Nanobody recognition of a helical site on a plant kinase domain-containing protein

The target was a protein kinase domain-containing protein from Malvoideae, and the sequence used may represent only one domain. Its binding site consisted mostly of helical residues, with a few from loops, and the binder was a nanobody (VHH). All structures and binding outcomes described here were computed, not measured.

Target sequence: MGSKLSTNGDVYSYGIILLEMLTRKRPMNERFKEGLSLRNFVKTAFPDRVVEIIDPILLQESVRRGSAADIHLQCLNSIFEIGLICSTERPSERMNMSNVITKLCSIRDKLLRPTRLRRGI

Starting nanobody: QVKLQESGGGLVQPGESLTLSCAVSVRVSSVYVIGWYRQAPGKQREMVASITRDGITDYLDSVKGRFTVSRDNTKNTVKLQMNSLKPEDTAIYYCNALLRYRGRVRVYWGQGTQVTVSS

This is the structural model for those sequences.
């Protein structure tokens, strides 16, 4: 047996991990049975109601950022979107891993950018 | 529009207590997170306490055990009970709220209330 999965299998796993991290709900969570999956749970709420399902600690972090809260919330919404595209049922419709890494690095950079107050003005 | 109004600040002696209130002009069920922040002279604003819609609380380590955040849904207010106050708690205290208004999720801030603990 080959030990290496296809690139589409790797992307799917990343997608599910992102959704788990954002919601703090495991794919094997007891509420995900009888045809309800973590992905469908997220898909139903995205994009307008992600605040209803997101890990509340992430929302507390958004508020902690003060004037940068809107940027933080936008970044969280973008990660939700990446997670959904990566876990799309049809493998050919998934984002490739190179694009996933590029987008996540860009989002990380936005999240790590410090907010500056103007000096001497 | 959305408005937050703090009250309950004042001058107290070390070891005394104060209760701050944050009145919110929208239904509390529309508020995902309410936080209390403080800014002392010459310092950056820092989070003191927060409470989520589901009742999950978080506290700055230096106030843990002394401060308690709570929500009163009937009065649409959030309170910060501050016990065993110390001179280093002197600051302007602000509340803020993360909520949906007209389809957009944003953070709204109050104007602040002064708390002074004499040294």
């Amino acid at each position: 047996m080959g030990s290496k999965l296809s690139t589409n299998g790797d992307v799917y796993s990343y997608g599910i991990i992102l959704l788990e991290m954002l919601t703090r709900k495991r794919p094997m969570n007891e509420r995900f049975k009888e045809g309800l999956s973590l992905r469908n749970f997220v898909k139903t709420a995205f994009p307008d109601r992600v605040v209803e399902i997101i890990d509340p600690i992430l929302l507390q972090e958004s508020v902690r950022r003060g004037s940068a809260a809107d940027i933080h919330l936008q970044c969280l919404n973008s990660i939700f979107e990446i997670g959904l595209i990566c876990s799309t049922e049809r493998p050919s419709e998934r984002m490739n891993m190179s694009n996933v890494i590029t987008k996540l690095c860009s989002i990380r950079d936005k999240l790590l950018r410090p907010t500056r107050l103007r000096r001497g003005i | 529009q959305v408005k937050l109004q703090e009250s309950g600040g004042g001058l107290v002696q070390p070891g005394e207590s104060l209760t701050l209130s944050c009145a919110v002009s929208v239904r509390v069920s529309s508020v995902y997170v309410i936080g209390w922040y403080r800014q002392a002279p010459g310092k950056q604003r820092e989070m003191v306490a927060s409470i989520t819609r589901d009742g999950i609380t978080d506290y700055l380590d230096s106030v843990k055990g002394r401060f308690t955040v709570s929500r009163d849904n009937t009065k649409n207010t959030v309170k910060l009970q501050m016990n065993s106050l110390k001179p280093e708690d002197t600051a302007i205290y602000y509340c803020n709220a993360l909520l949906r208004y007209r389809g957009r999720v944003r953070v709204y801030w109050g104007q602040g209330t002064q708390v002074t603990v004499s040294s």

Numbering ran sequentially along each chain, without an antibody scheme. The site mixed nonpolar residues (Val51, Pro56, Leu59, Val63) with polar and charged ones (Asp48, Glu52, Gln60, Arg64), and all three binding loops (CDRs) and part of the framework touched it. Each candidate was made from, and compared with, the working design, the best so far. Substituted residues always belonged to the nanobody.

1. The first candidate had leucine in place of Val33, a CDR1 residue that rested against the target's Leu59, Gln60 and Val63. Scoring suggested far poorer binding, and valine stayed. No reliable binding pose emerged. Leucine is just as nonpolar but longer and differently branched, so shape probably mattered here.

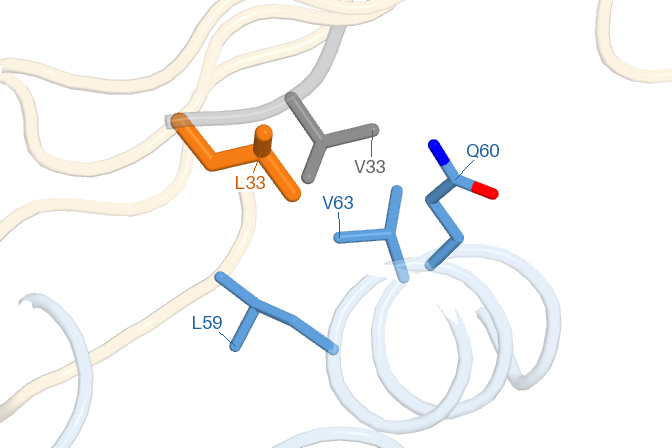
Leucine in place of Val33 beside the target's Leu59, Gln60 and Val63, with the old side chain gray, the new one orange and target residues blue. Here and below, any dashes link polar atoms that lie close in one sampled model; the text goes by what most predictions agree on, which may be fewer bonds.

2. Leucine was tried in place of Thr52, which lay in CDR2 against the target's Pro56 and Gln60. This binder was expected to bind far less avidly than the working design and was dropped. It could not be placed with confidence, perhaps because leucine was too bulky or lacked threonine's hydroxyl.

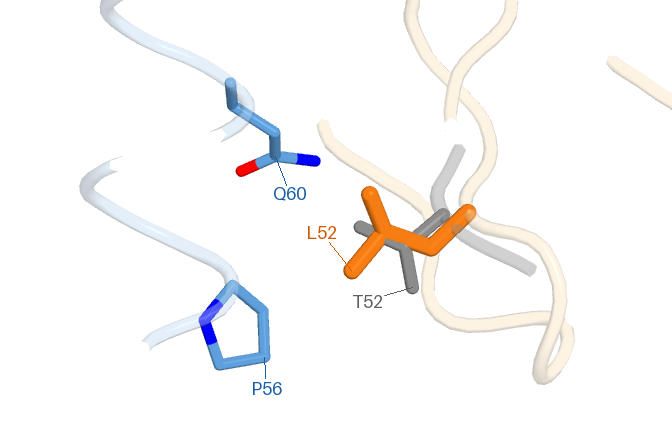
Leucine in place of Thr52, with the target's Pro56 and Gln60.

3. This candidate combined isoleucine in place of Tyr32 with tyrosine in place of Asp58. In CDR1, Tyr32 had touched the target's Val51 and Glu52, hydrogen-bonding to the latter; in CDR2, Asp58 had formed a salt bridge with Arg64. Checked in silico, the pair looked like a wash and was not kept. The pose shifted: Ile32 retained both neighbors without the hydrogen bond, Tyr58 met the target's Pro56, and the binder's Met47 moved from Arg64 to Gln60. New packing may have offset lost polar bonds, though the two effects could not be separated.

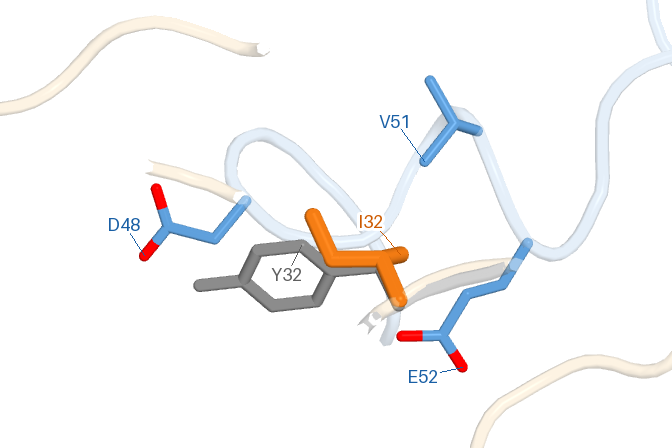
Isoleucine in place of Tyr32 near the target's Asp48, Val51 and Glu52, with the old binder laid onto the new pose.

4. Serine was put in place of Val33, again over the target's Leu59, Gln60 and Val63. The computed verdict was strongly detrimental, and valine remained. No dependable pose was found. A small polar side chain presumably left the nonpolar patch poorly covered.

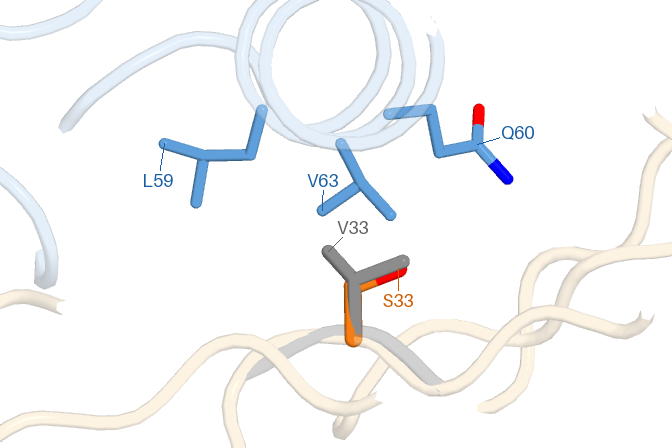
Serine in place of Val33, laid onto the earlier design's pose, with the target's Leu59, Gln60 and Val63.

5. Isoleucine was introduced in place of Val31, a CDR1 residue with no steady hold on the target. Scoring suggested better binding, and this candidate became the working design. Ile31 made no steady contact either, so the contacts did not explain the gain; an effect on loop shape was possible.

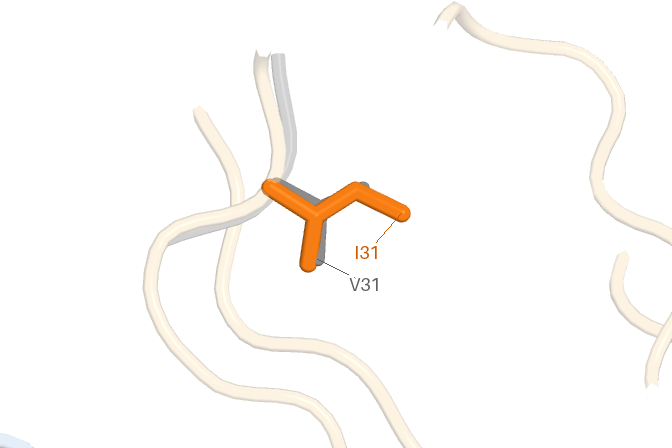
Isoleucine in place of Val31, with no target residue close enough to be drawn.

6. In CDR3, leucine went in place of Val107, which in the working design touched the target's Ala69. The binder was predicted to bind more avidly, and the substitution was carried forward. Leu107 lay against the target's Val63 and Gly66, although the binder's Leu98 lost touch with Leu59. The longer side chain probably fitted this nonpolar surface better, with glycine leaving room for it.

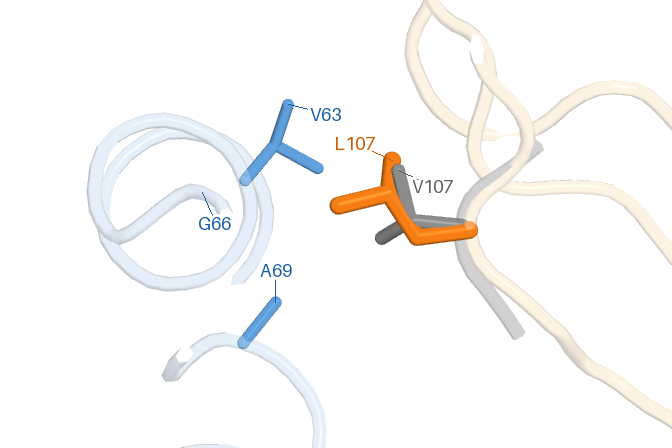
Leucine in place of Val107, with the target's Val63, Gly66 and Ala69.

7. The next candidate had phenylalanine in place of Ile51, a CDR2 residue that only grazed the target's Gln60. In silico it appeared to be an even trade, and isoleucine stayed. Phe51 was equally remote from the target. Elsewhere, the binder's Met47, Leu98 and Leu107 each gained packing while its Tyr37 lost some, apparently to no net effect.

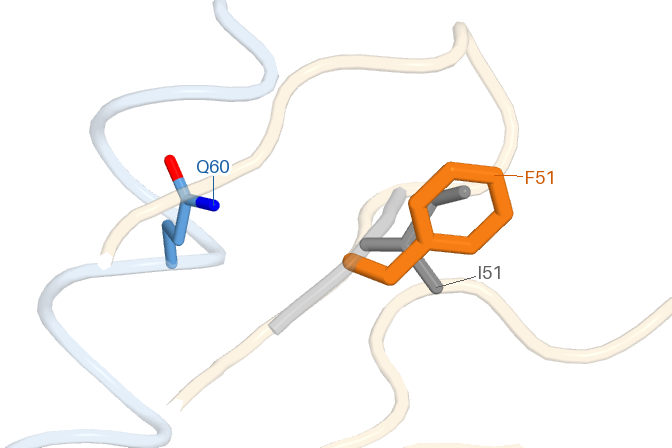
Phenylalanine in place of Ile51, with the target's Gln60.

8. Lysine was tried in place of Tyr32, whose side chain lay on the target's Val51 and hydrogen-bonded to Glu52. The variant was computed to be severely detrimental and was discarded. No credible pose remained, although lysine might in principle have paired with the glutamate. Since isoleucine had been tolerated in candidate 3, albeit with a second substitution, nonpolar bulk seemed more useful here than complementary charge.

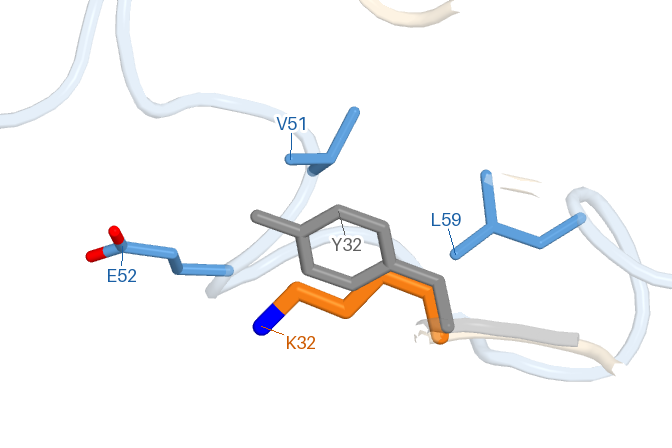
Lysine in place of Tyr32, with the target's Val51, Glu52 and Leu59.

9. Serine was put in place of Asp58, which by then had lost its salt bridge and merely brushed the target's Gln60 and Arg64. Scoring suggested essentially unchanged binding, so aspartate was retained. Ser58 made only glancing contact with Gln60. The aspartate had probably been contributing little.

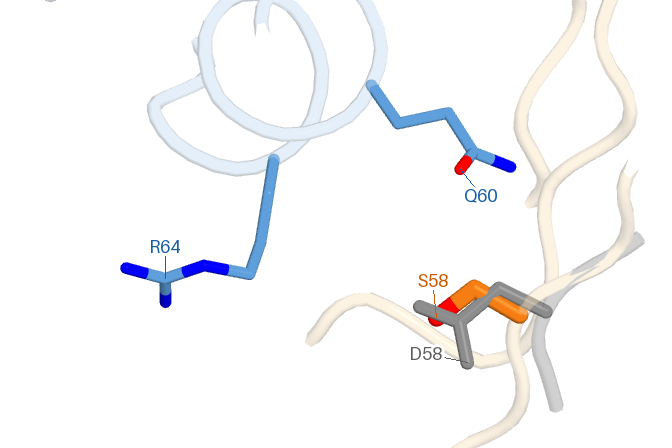
Serine in place of Asp58, with the target's Gln60 and Arg64.

10. This candidate carried valine in place of Leu98, a CDR3 residue resting on the target's Val63. It was expected to bind much less avidly than the working design and was set aside. Its pose could not be established. The shorter side chain may have failed to reach the target's nonpolar surface.

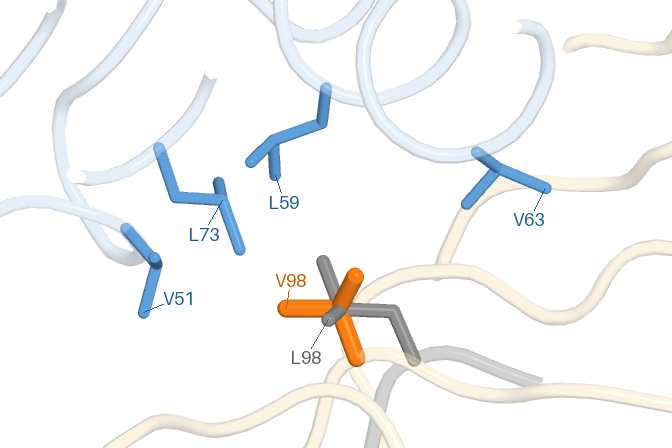
Valine in place of Leu98, with the target's Val51, Leu59, Val63 and Leu73.

11. Isoleucine was tried in place of Thr52, against the target's Pro56 and Gln60. By computation this looked like a large downgrade, and threonine stayed. Ile52 kept both contacts, but the binder's Arg53 lost its salt bridge to Glu52, Ile56 left Pro56, and Tyr37 stopped packing against Arg64. Isoleucine branches as threonine does, so extra bulk or the missing hydroxyl had probably disturbed the loop.

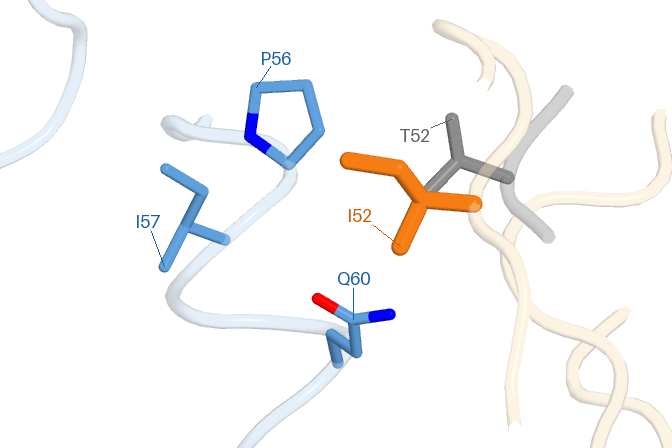
Isoleucine in place of Thr52, with the target's Pro56, Ile57 and Gln60.

12. Two CDR2 substitutions came together: glutamine in place of Ser50, which hydrogen-bonded to the target's Gln60, and leucine in place of Asp58, which skimmed Gln60 and Arg64. The predicted verdict was detrimental, and neither was kept. Gln50 hardly touched the target, while Leu58 packed against Arg64 and the binder's Tyr37 ceased to. The lost hydrogen bond was a plausible cause, but neither substitution was tested alone.

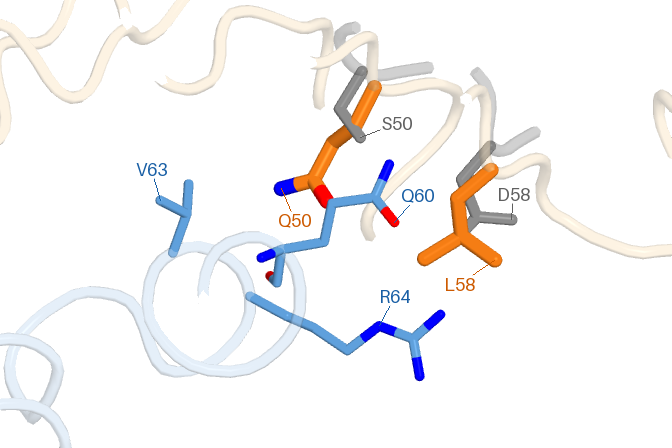
Glutamine in place of Ser50 and leucine in place of Asp58, with the target's Gln60, Val63 and Arg64.

13. Tyrosine in place of Val33 was paired with valine in place of Thr52; together the old residues had covered the target's Pro56, Leu59, Gln60 and Val63. Scoring suggested poorer binding, and the working design stood. Tyr33 missed Leu59, Val52 missed Pro56, and the binder's Leu98 shifted from Val63 to Leu73. A pose survived despite the large ring, so position 33 was probably not limited by size alone. Either substitution could have caused the loss.

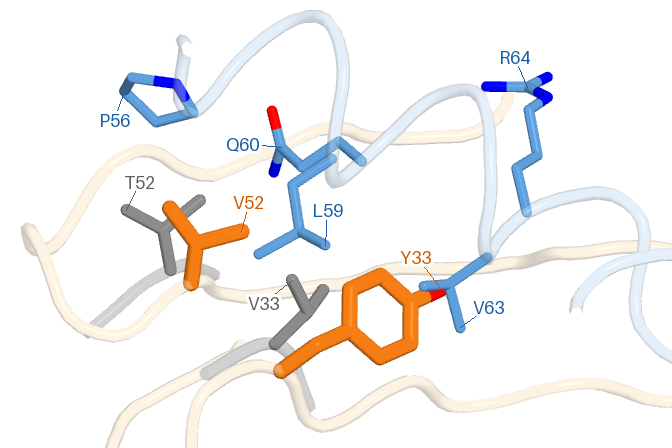
Tyrosine in place of Val33 and valine in place of Thr52, with the target's Pro56, Leu59, Gln60, Val63 and Arg64.

14. Glutamate was introduced in place of Asp58, still only in light contact with the target's Gln60 and Arg64. This binder was predicted to bind more avidly and became the working design. Glu58 packed against both residues and formed a salt bridge with Arg64. One extra methylene apparently brought the charge within reach, supplying a pairing that serine, leucine and tyrosine could not.

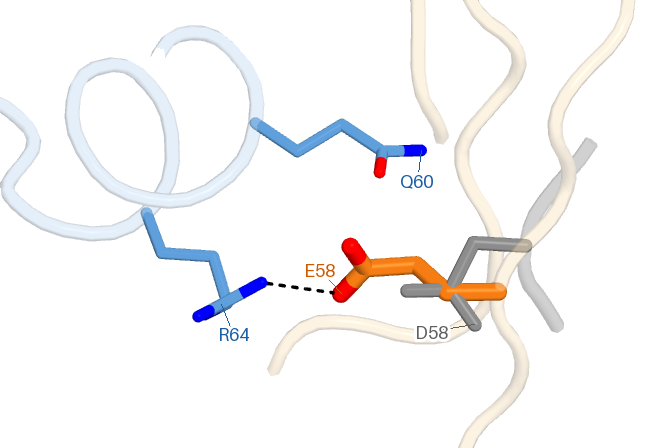
Glutamate in place of Asp58, with the target's Gln60 and Arg64.

15. Tyrosine went in place of Arg53, the CDR2 residue that formed a salt bridge with the target's Glu52. Modelled in silico, it looked like a downgrade, and arginine stayed. Tyr53 found no lasting contact, so the loss of the charge pair was the likely reason.

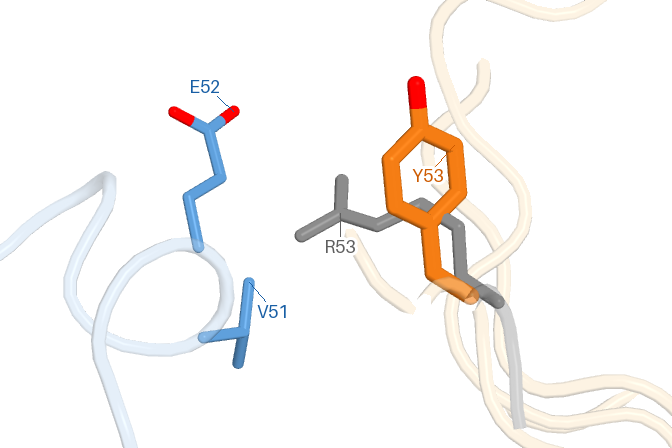
Tyrosine in place of Arg53, with the target's Val51 and Glu52.

16. This candidate had aspartate in place of Ile34, a CDR1 residue without steady target contact, and glutamate in place of Asp54, which grazed the target's Pro56 from CDR2. The computed verdict was beneficial, and both were kept. Asp34 stayed clear of the target, Glu54 packed against Pro56, and the binder's Tyr32 gained contact with Leu59. The added packing may have helped, but neither substitution could be credited alone.

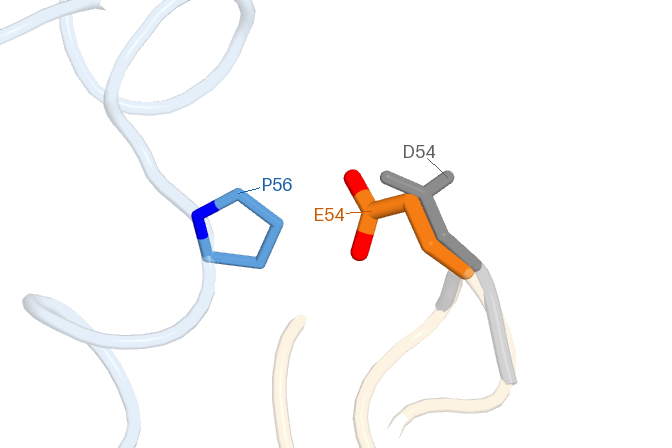
Glutamate in place of Asp54, with the target's Pro56.

Candidate 16 was the best overall, carrying Ile31, Asp34, Glu54, Glu58 and Leu107. It was predicted to bind far better than the starting nanobody, with a confidently modelled interface.

Final nanobody: QVKLQESGGGLVQPGESLTLSCAVSVRVSSIYVDGWYRQAPGKQREMVASITREGITEYLDSVKGRFTVSRDNTKNTVKLQMNSLKPEDTAIYYCNALLRYRGRVRLYWGQGTQVTVSS

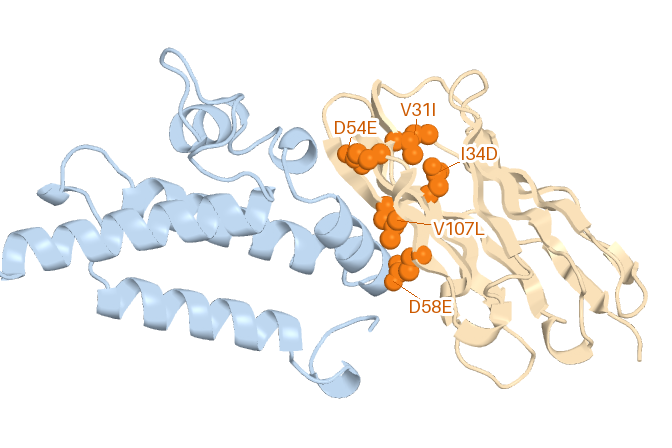
The whole final complex, with the target pale blue, the binder pale orange and side chains that differ from the start as orange spheres.

The predictions favored fitted nonpolar side chains over the target's Leu59 and Val63: valine at binder position 33 and leucine at 98 and 107. Around these they favored Tyr32 against the target's Val51 and Glu52, and the small hydroxyl-bearing Ser50 and Thr52 beside its Gln60. Charges did best when long enough to reach a partner, with binder Arg53 meeting Glu52 and binder Glu58 meeting Arg64. Ile31 and the Asp34–Glu54 pair were also favored, for less certain reasons. The changes to avoid, by these predictions, were reshaping Val33, shortening Leu98, putting a larger nonpolar residue at 52 or lysine at 32, and giving up the salt bridge at 53.